# Designing an antibody against a YfcL family protein

The target is a YfcL family protein from Pistricoccus aurantiacus. The site is largely helical, with a hydrophobic patch among acidic and polar residues.

Target sequence: MSHPQRCEPIIRHVKISFQDTGDHDTMTDPLADRAAAIHEALRHMENHADEDQLFALGYLIPQVPLVMEMAEYEPENVEPEDFDALFAEWLEGTFAEDAMSPQDRGQILMLWLEACQLADAA

Starting antibody Fv: VH: QVQLQQSGAELVRPGTSVKVSCKASGYNFTSGAIQWIKQRPGQGLEWIGVILLGPGITDYNANFKGKATLTADKSSSIVYMQLSSLTSDDSAVYFCARFVLLPEVDYYYWGQGTTLTVSS VL: DVVMTQTPLSLPVSLGDQASISCSSSQSIRDSNGNTYLHWYLQKPGQSPKLLIYKVSNRASGVPDRFSGSGSGTYFTLKISRVEAEDLGVYFCSQLLNLRTTFGGGTKLEIK

Structure prediction before any mutation:
Amino acid sequence: MSHPQRCEPIIRHVKISFQDTGDHDTMTDPLADRAAAIHEALRHMENHADEDQLFALGYLIPQVPLVMEMAEYEPENVEPEDFDALFAEWLEGTFAEDAMSPQDRGQILMLWLEACQLADAA
Amino acid sequence: QVQLQQSGAELVRPGTSVKVSCKASGYNFTSGAIQWIKQRPGQGLEWIGVILLGPGITDYNANFKGKATLTADKSSSIVYMQLSSLTSDDSAVYFCARFVLLPEVDYYYWGQGTTLTVSS
Amino acid sequence: DVVMTQTPLSLPVSLGDQASISCSSSQSIRDSNGNTYLHWYLQKPGQSPKLLIYKVSNRASGVPDRFSGSGSGTYFTLKISRVEAEDLGVYFCSQLLNLRTTFGGGTKLEIK
């Protein structure tokens, strides 16, 4: 890992209520909101994907909720881009464990970047 | 307004290393990517690699693995390309360019280029 | 990696002529979302490339409507309906499937 040395600054466990009322008088969760937006973008992309692209989307989609389940943070201390960094660090570790071709790695990262940009536009 | 400002020209000796910077301004780093391109005098464009600015994830042209190293400093919005073990074949203009996948107003910007001269 | 083959290498014209430049790819460059990231650039001496057309057919901001792009699959075309002096230079196509960019070899548009 080429990142600056910091003790576990990114991965945290979090308990996020799925049935939050959405009342804007309550505290929002920027990390969970970003994760949900990216997850929705990826699922939209999956609905329109060709068969040869389903591997890369199948690689990404289930990891979004997994990373959120394992994330530990205080909502008032994070920004949306913290999710992107956390997820990418997770992906980088997973790529290191797999014997992925540059083409498969590039396909996965391209889909992730597209999902991030779609989520930015929403 | 997206801008990419590159560091100035370099004159260096063979066998040394050089680090070129590319400072980005005017956009959100959350989904940004910077690629680097080599152009020898009178020649075409050769892709070196890409760095995703948020996570620092990189990918390289096989011809540049071991030659080029891309890094990013998110707090300052600067991307660096280090070239190692320089030879005269590395003499070229090097561009950084913003990499965008969706149509947006600040779509594609190239830096002004950094001229590298490797001479003995 | 995807090979981009660009023709012609040199295109001499008179001002006011139509010009047509082609790029072909060694494989389909359509991504998983149906997007085709085929872009056209113009580079003048001593300058960085400037984007003309993105995603096959969309003109970049400030690019005159005499420039048009078309194509699909593995074959793509840039057309200039009436060449002006400011259009002279070297044109490049590019693609970026799987975040791995490749460029066509370039076409020098020059006066006869």

Numbering is sequential along each chain. Every structure and binding outcome here is computed, not measured. Each candidate is compared with the parent sequence, the best design so far.

## Light-chain R to L at position 30, D to S at 31

Checked in silico, this pair looks like an upgrade and is carried forward. Light-chain L30 gives up a salt bridge to target D50, while light-chain S31 removes a negative charge beside target E114. Relieving that repulsion may outweigh the lost bridge, though neither mutation is tested alone.

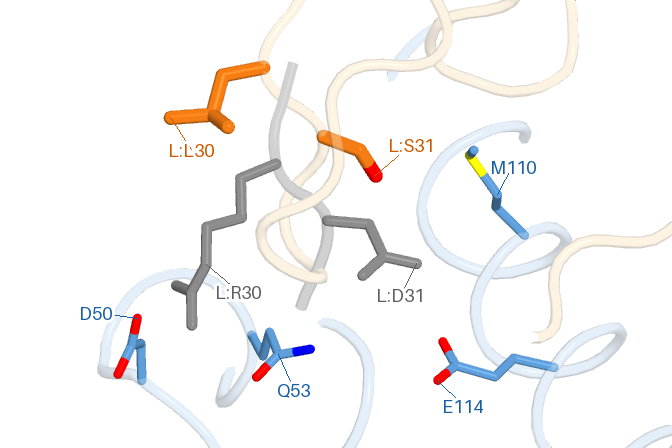
Light-chain R to L at 30 and D to S at 31 (old gray, new orange), with target D50 and E114 (blue). Throughout, dashed lines are the polar contacts of just the one model drawn; the text goes by what most predictions agree on, which may be fewer bonds.

## Heavy-chain L to T at position 102; light-chain S to L at 32, N to H at 98

In this candidate, predicted recognition is poorer than in the parent sequence. Heavy-chain T102 keeps its backbone hydrogen bond to target Q117 but no longer packs against it. Light-chain L32 cannot hydrogen-bond to target Q107 as serine does, and a new bond there from light-chain H98 apparently fails to compensate.

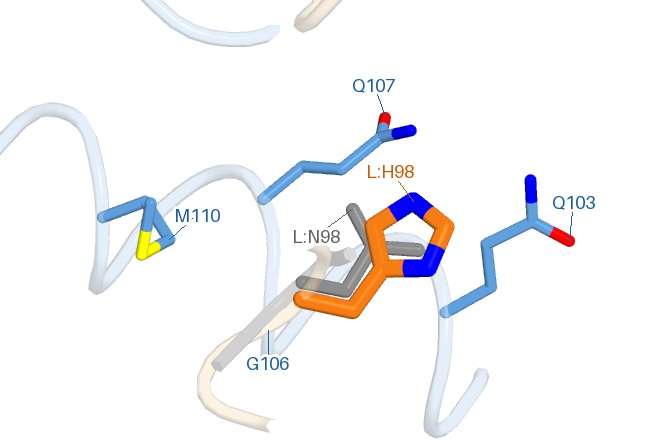
Light-chain N to H at 98, with target Q103 and Q107.

## Heavy-chain P to G at position 55; light-chain S to A at 32

Affinity is estimated to be higher, so both mutations stay. Heavy-chain G55 only grazes target A88, where proline rested, but neighboring heavy-chain G54 gains a backbone hydrogen bond to target A85, perhaps through added flexibility. Light-chain A32 loses target Q107 and settles against target Q53.

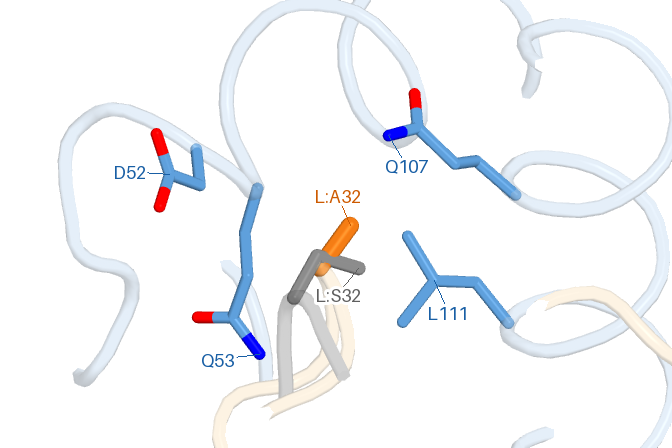
Light-chain S to A at 32, with target Q53 and Q107.

## Heavy-chain L to P at position 53, G to A at 54; light-chain N to M at 98

Given these mutations, the model expects improved binding, and all three join the parent sequence. Light-chain M98 lies against target Q103 and G106, releasing Q107. Heavy-chain A54 trades the bond to target A85 for packing against D84, while heavy-chain position 53 still makes no lasting contact. The added nonpolar surface may help, but the credit cannot be divided.

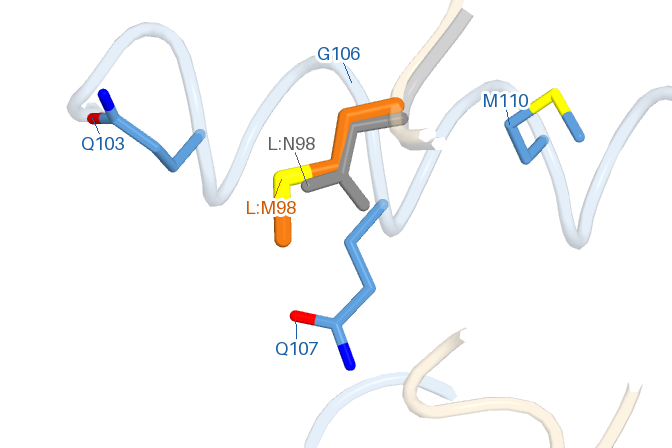
Light-chain N to M at 98, with target Q103 and G106.

## Light-chain A to I at position 32, L to R at 99

With this pair included, the binder is predicted to fall far short of the parent sequence. No reliable pose emerges, so the new contacts are unknown. In the parent, light-chain L99 nestles against target G106, L109 and M110, where burying a charge is probably costly. Light-chain I32 might also crowd target Q107.

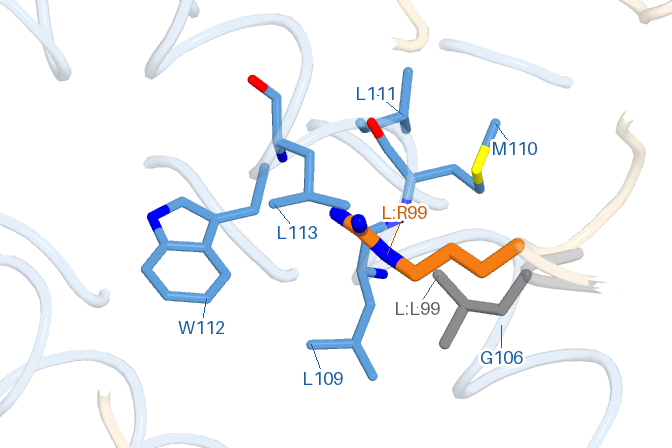
Light-chain L to R at 99, overlaid on the parent's pose, with target G106, L109 and M110.

## Heavy-chain G to A at position 55; light-chain N to Y at 33

When these mutations are introduced, modelled binding holds about steady, and the parent sequence stays. Light-chain Y33 exchanges hydrogen bonds to target Q53 and E114 for packing against M45 and E114. Heavy-chain A55 meets target A88 and E89 as heavy-chain A54 leaves target D84. Gains and losses seem to cancel.

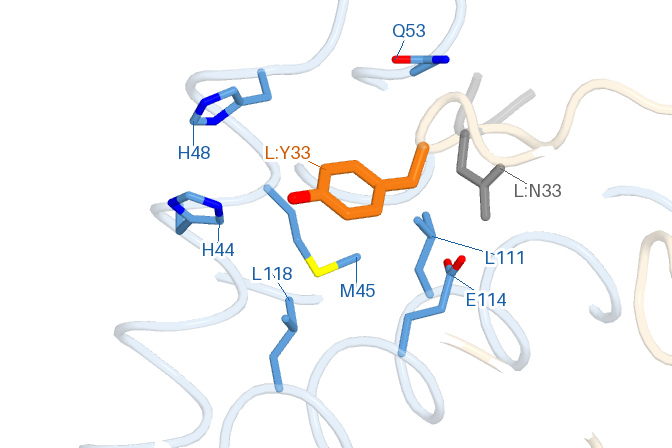
Light-chain N to Y at 33, with target M45, Q53 and E114.

## Light-chain A to S at position 32, M to N at 98

Checked computationally, restoring these starting residues looks like a downgrade. Light-chain S32 regains its hydrogen bond to target Q107, but light-chain N98 loses target Q103. Light-chain N33 also leaves target L111, and light-chain Y37 loses its bond to target E114, which may add to the cost.

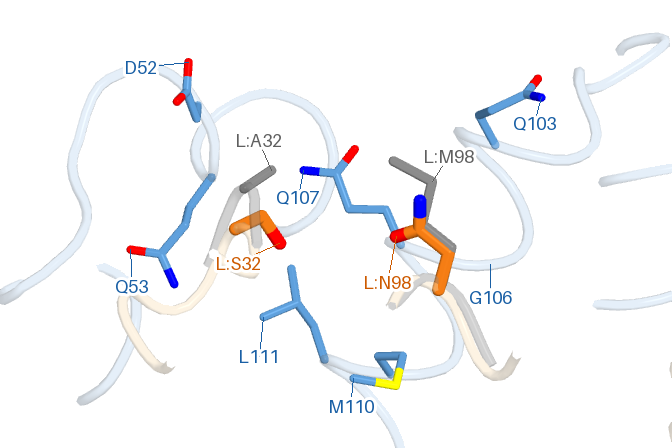
Light-chain A to S at 32 and M to N at 98, with target Q53, Q103 and Q107.

## Heavy-chain F to H at position 99, L to K at 102; light-chain L to P at 96

Predicted recognition in this candidate is far poorer. Heavy-chain L102 sits against target E114, Q117 and L118, whereas lysine merely brushes the area. Light-chain P96 nearly loses target M110, and heavy-chain position 99 remains peripheral. Losing both leucines' packing is a plausible cause.

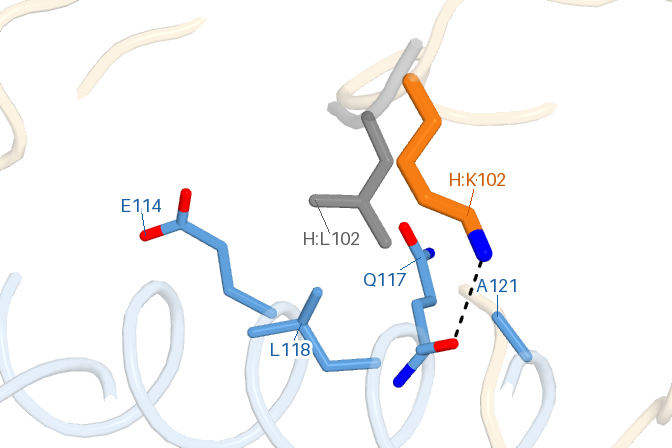
Heavy-chain L to K at 102, with target E114, Q117 and L118.

## Heavy-chain F to Y at position 99, L to F at 102

Estimated affinity is close to that of the parent sequence, which is retained. Heavy-chain Y99 makes only glancing contact, like its predecessor. Heavy-chain F102 packs against target L118 alone, suggesting that a large hydrophobic group there may be enough.

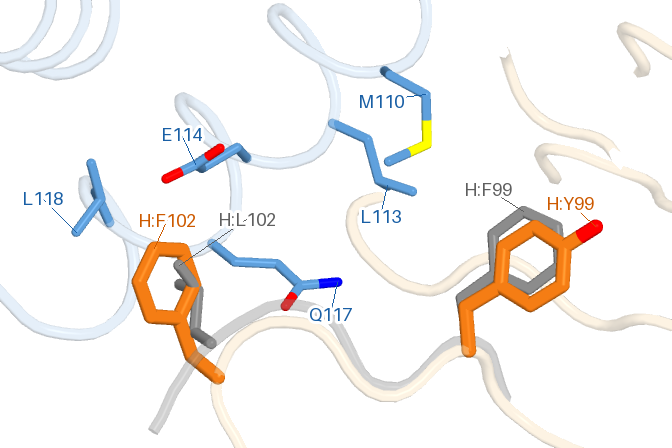
Heavy-chain F to Y at 99 and L to F at 102, with target L113 and L118.

## Heavy-chain L to F at position 52, L to V at 102

Given this pair, the model expects greatly diminished binding. Heavy-chain F52 still touches target L109 and L113. The shorter heavy-chain V102 loses target E114 but keeps Q117 and L118, adding a backbone hydrogen bond to Q117. These modest changes do not explain so large a drop.

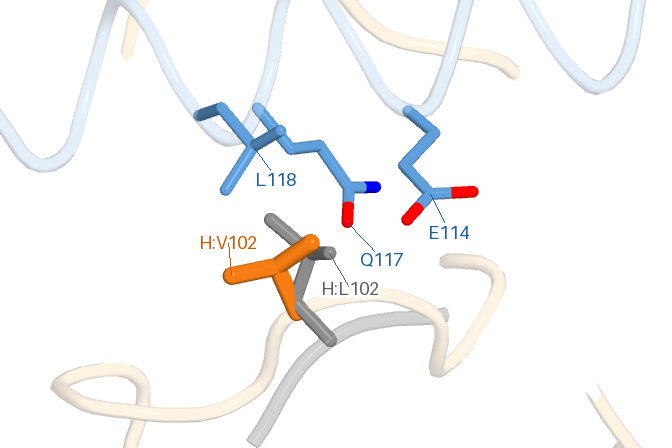
Heavy-chain L to V at 102, with target E114, Q117 and L118.

## Heavy-chain T to L at position 30, L to F at 52; light-chain L to V at 96

As long as these mutations are included, the binder is expected to underperform the parent sequence. Heavy-chain L30 lacks the hydroxyl for bonding to target D84, and nearby bonds to target D120 disappear. Heavy-chain F52 loses target L113, while light-chain V96 scarcely reaches target M110. Any of these losses could contribute.

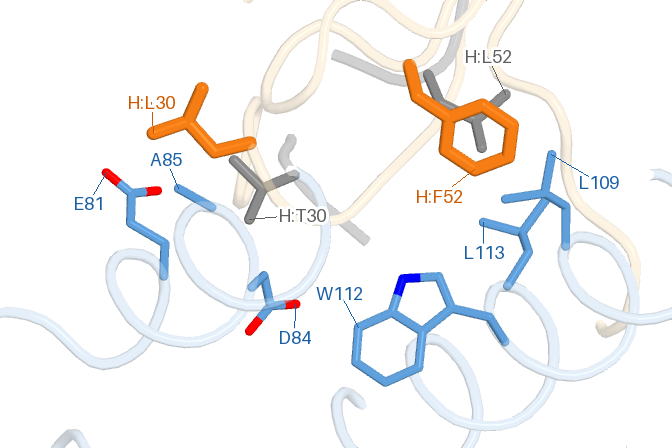
Heavy-chain T to L at 30 and L to F at 52, with target D84, L109 and L113.

## Heavy-chain S to L at position 31, L to I at 52

When this pair enters the parent sequence, predicted binding declines. Heavy-chain L31 adds packing against target D84 and W112, but its loop loses hydrogen bonds to target D84 and D120. Those acidic residues probably prefer polar partners. Heavy-chain I52 also slips off target L109.

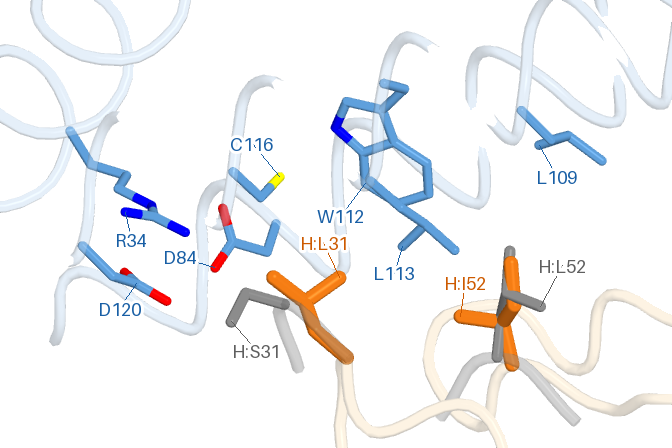
Heavy-chain S to L at 31 and L to I at 52, with target D84, L109 and D120.

## Heavy-chain A to N at position 54; light-chain Y to M at 37

In silico, this looks like a major downgrade. Light-chain Y37 offers a ring to target M110 and a hydroxyl to target E114, and methionine holds neither partner. Heavy-chain N54 gains a bond to the backbone of target E81, but heavy-chain T30 loses target D84, so either mutation could be responsible.

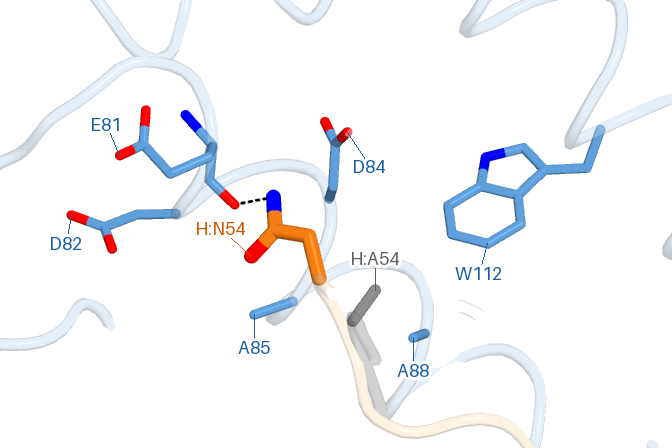
Heavy-chain A to N at 54, with target E81 and D84.

## Heavy-chain G to K at position 32, L to V at 52

Computed recognition in this candidate roughly equals that of the parent sequence, so neither mutation is kept. Heavy-chain K32 forms a salt bridge to target D120, but heavy-chain S31 loses its bond there. Heavy-chain V52 swaps target L109 for W112 while keeping L113. These look like even trades.

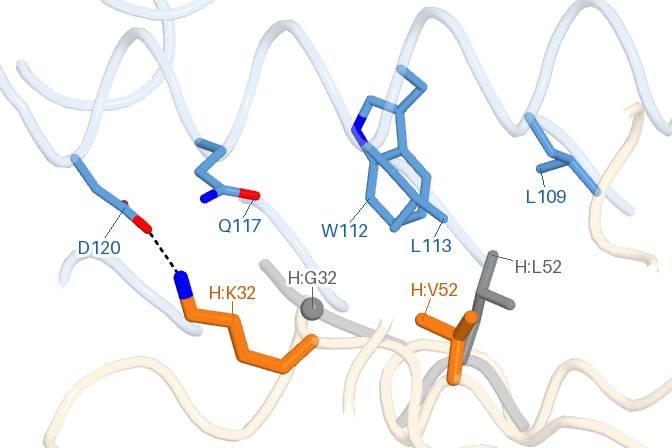
Heavy-chain G to K at 32 and L to V at 52, with target W112, L113 and D120.

## Heavy-chain S to N at position 31, L to S at 102

Affinity is estimated to be lower than the parent's. Heavy-chain N31 preserves the bond to target D120 but leaves C116. Small, polar heavy-chain S102 only skims target Q117, and the loss of leucine's packing probably contributes.

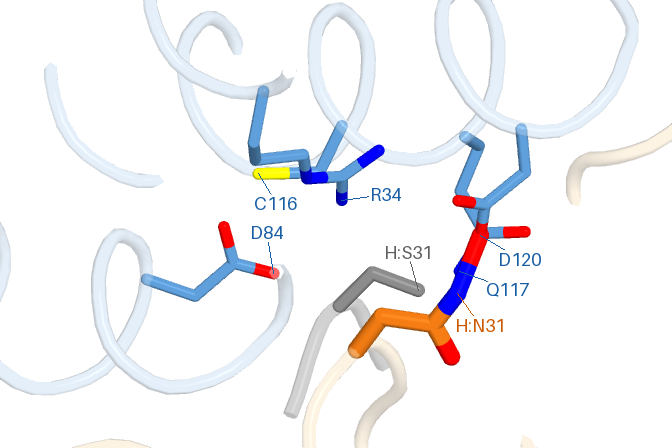
Heavy-chain S to N at 31, with target C116 and D120.

## What this target wants

The best design combines the first, third and fourth candidates and is predicted to bind far better than the start. It carries heavy-chain P53, A54 and G55 with light-chain L30, S31, A32 and M98.

Final sequence: VH: QVQLQQSGAELVRPGTSVKVSCKASGYNFTSGAIQWIKQRPGQGLEWIGVILPAGGITDYNANFKGKATLTADKSSSIVYMQLSSLTSDDSAVYFCARFVLLPEVDYYYWGQGTTLTVSS VL: DVVMTQTPLSLPVSLGDQASISCSSSQSILSANGNTYLHWYLQKPGQSPKLLIYKVSNRASGVPDRFSGSGSGTYFTLKISRVEAEDLGVYFCSQLLMLRTTFGGGTKLEIK

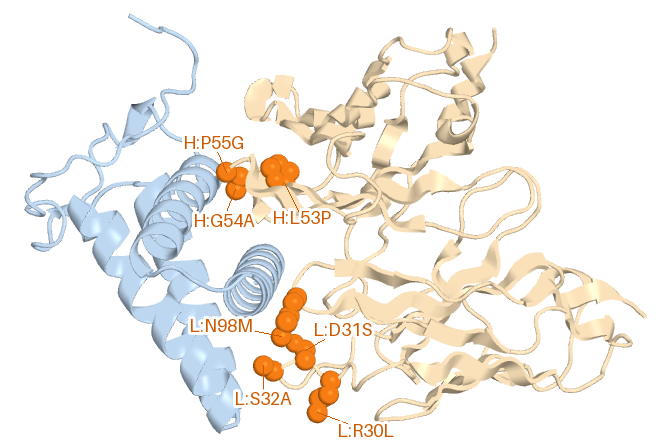
The final complex, with the target pale blue, the binder pale orange and mutated side chains as orange spheres.

The predictions favor hydrophobic cover for target L109, M110, L113 and L118, supplied by heavy-chain L52, I57, L101 and L102 and light-chain L96 and L99. Around that core, they favor hydrogen-bond donors facing acids: light-chain N33, N35 and Y37 at target E114, heavy-chain T30 at target D84, and heavy-chain N28 and S31 at target D120. Small residues at heavy-chain positions 54 and 55 also fare well, as does light-chain A32 paired with M98.

Because the mutations come in groups, lessons about single positions are inferences. The predictions lean against an acid beside target E114, a charge at light-chain 99, losing light-chain L96 or Y37, and leucine at heavy-chain 30 or 31. They also disfavor phenylalanine or isoleucine at heavy-chain 52 and small or charged residues at heavy-chain 102, where a large hydrophobic side chain does best.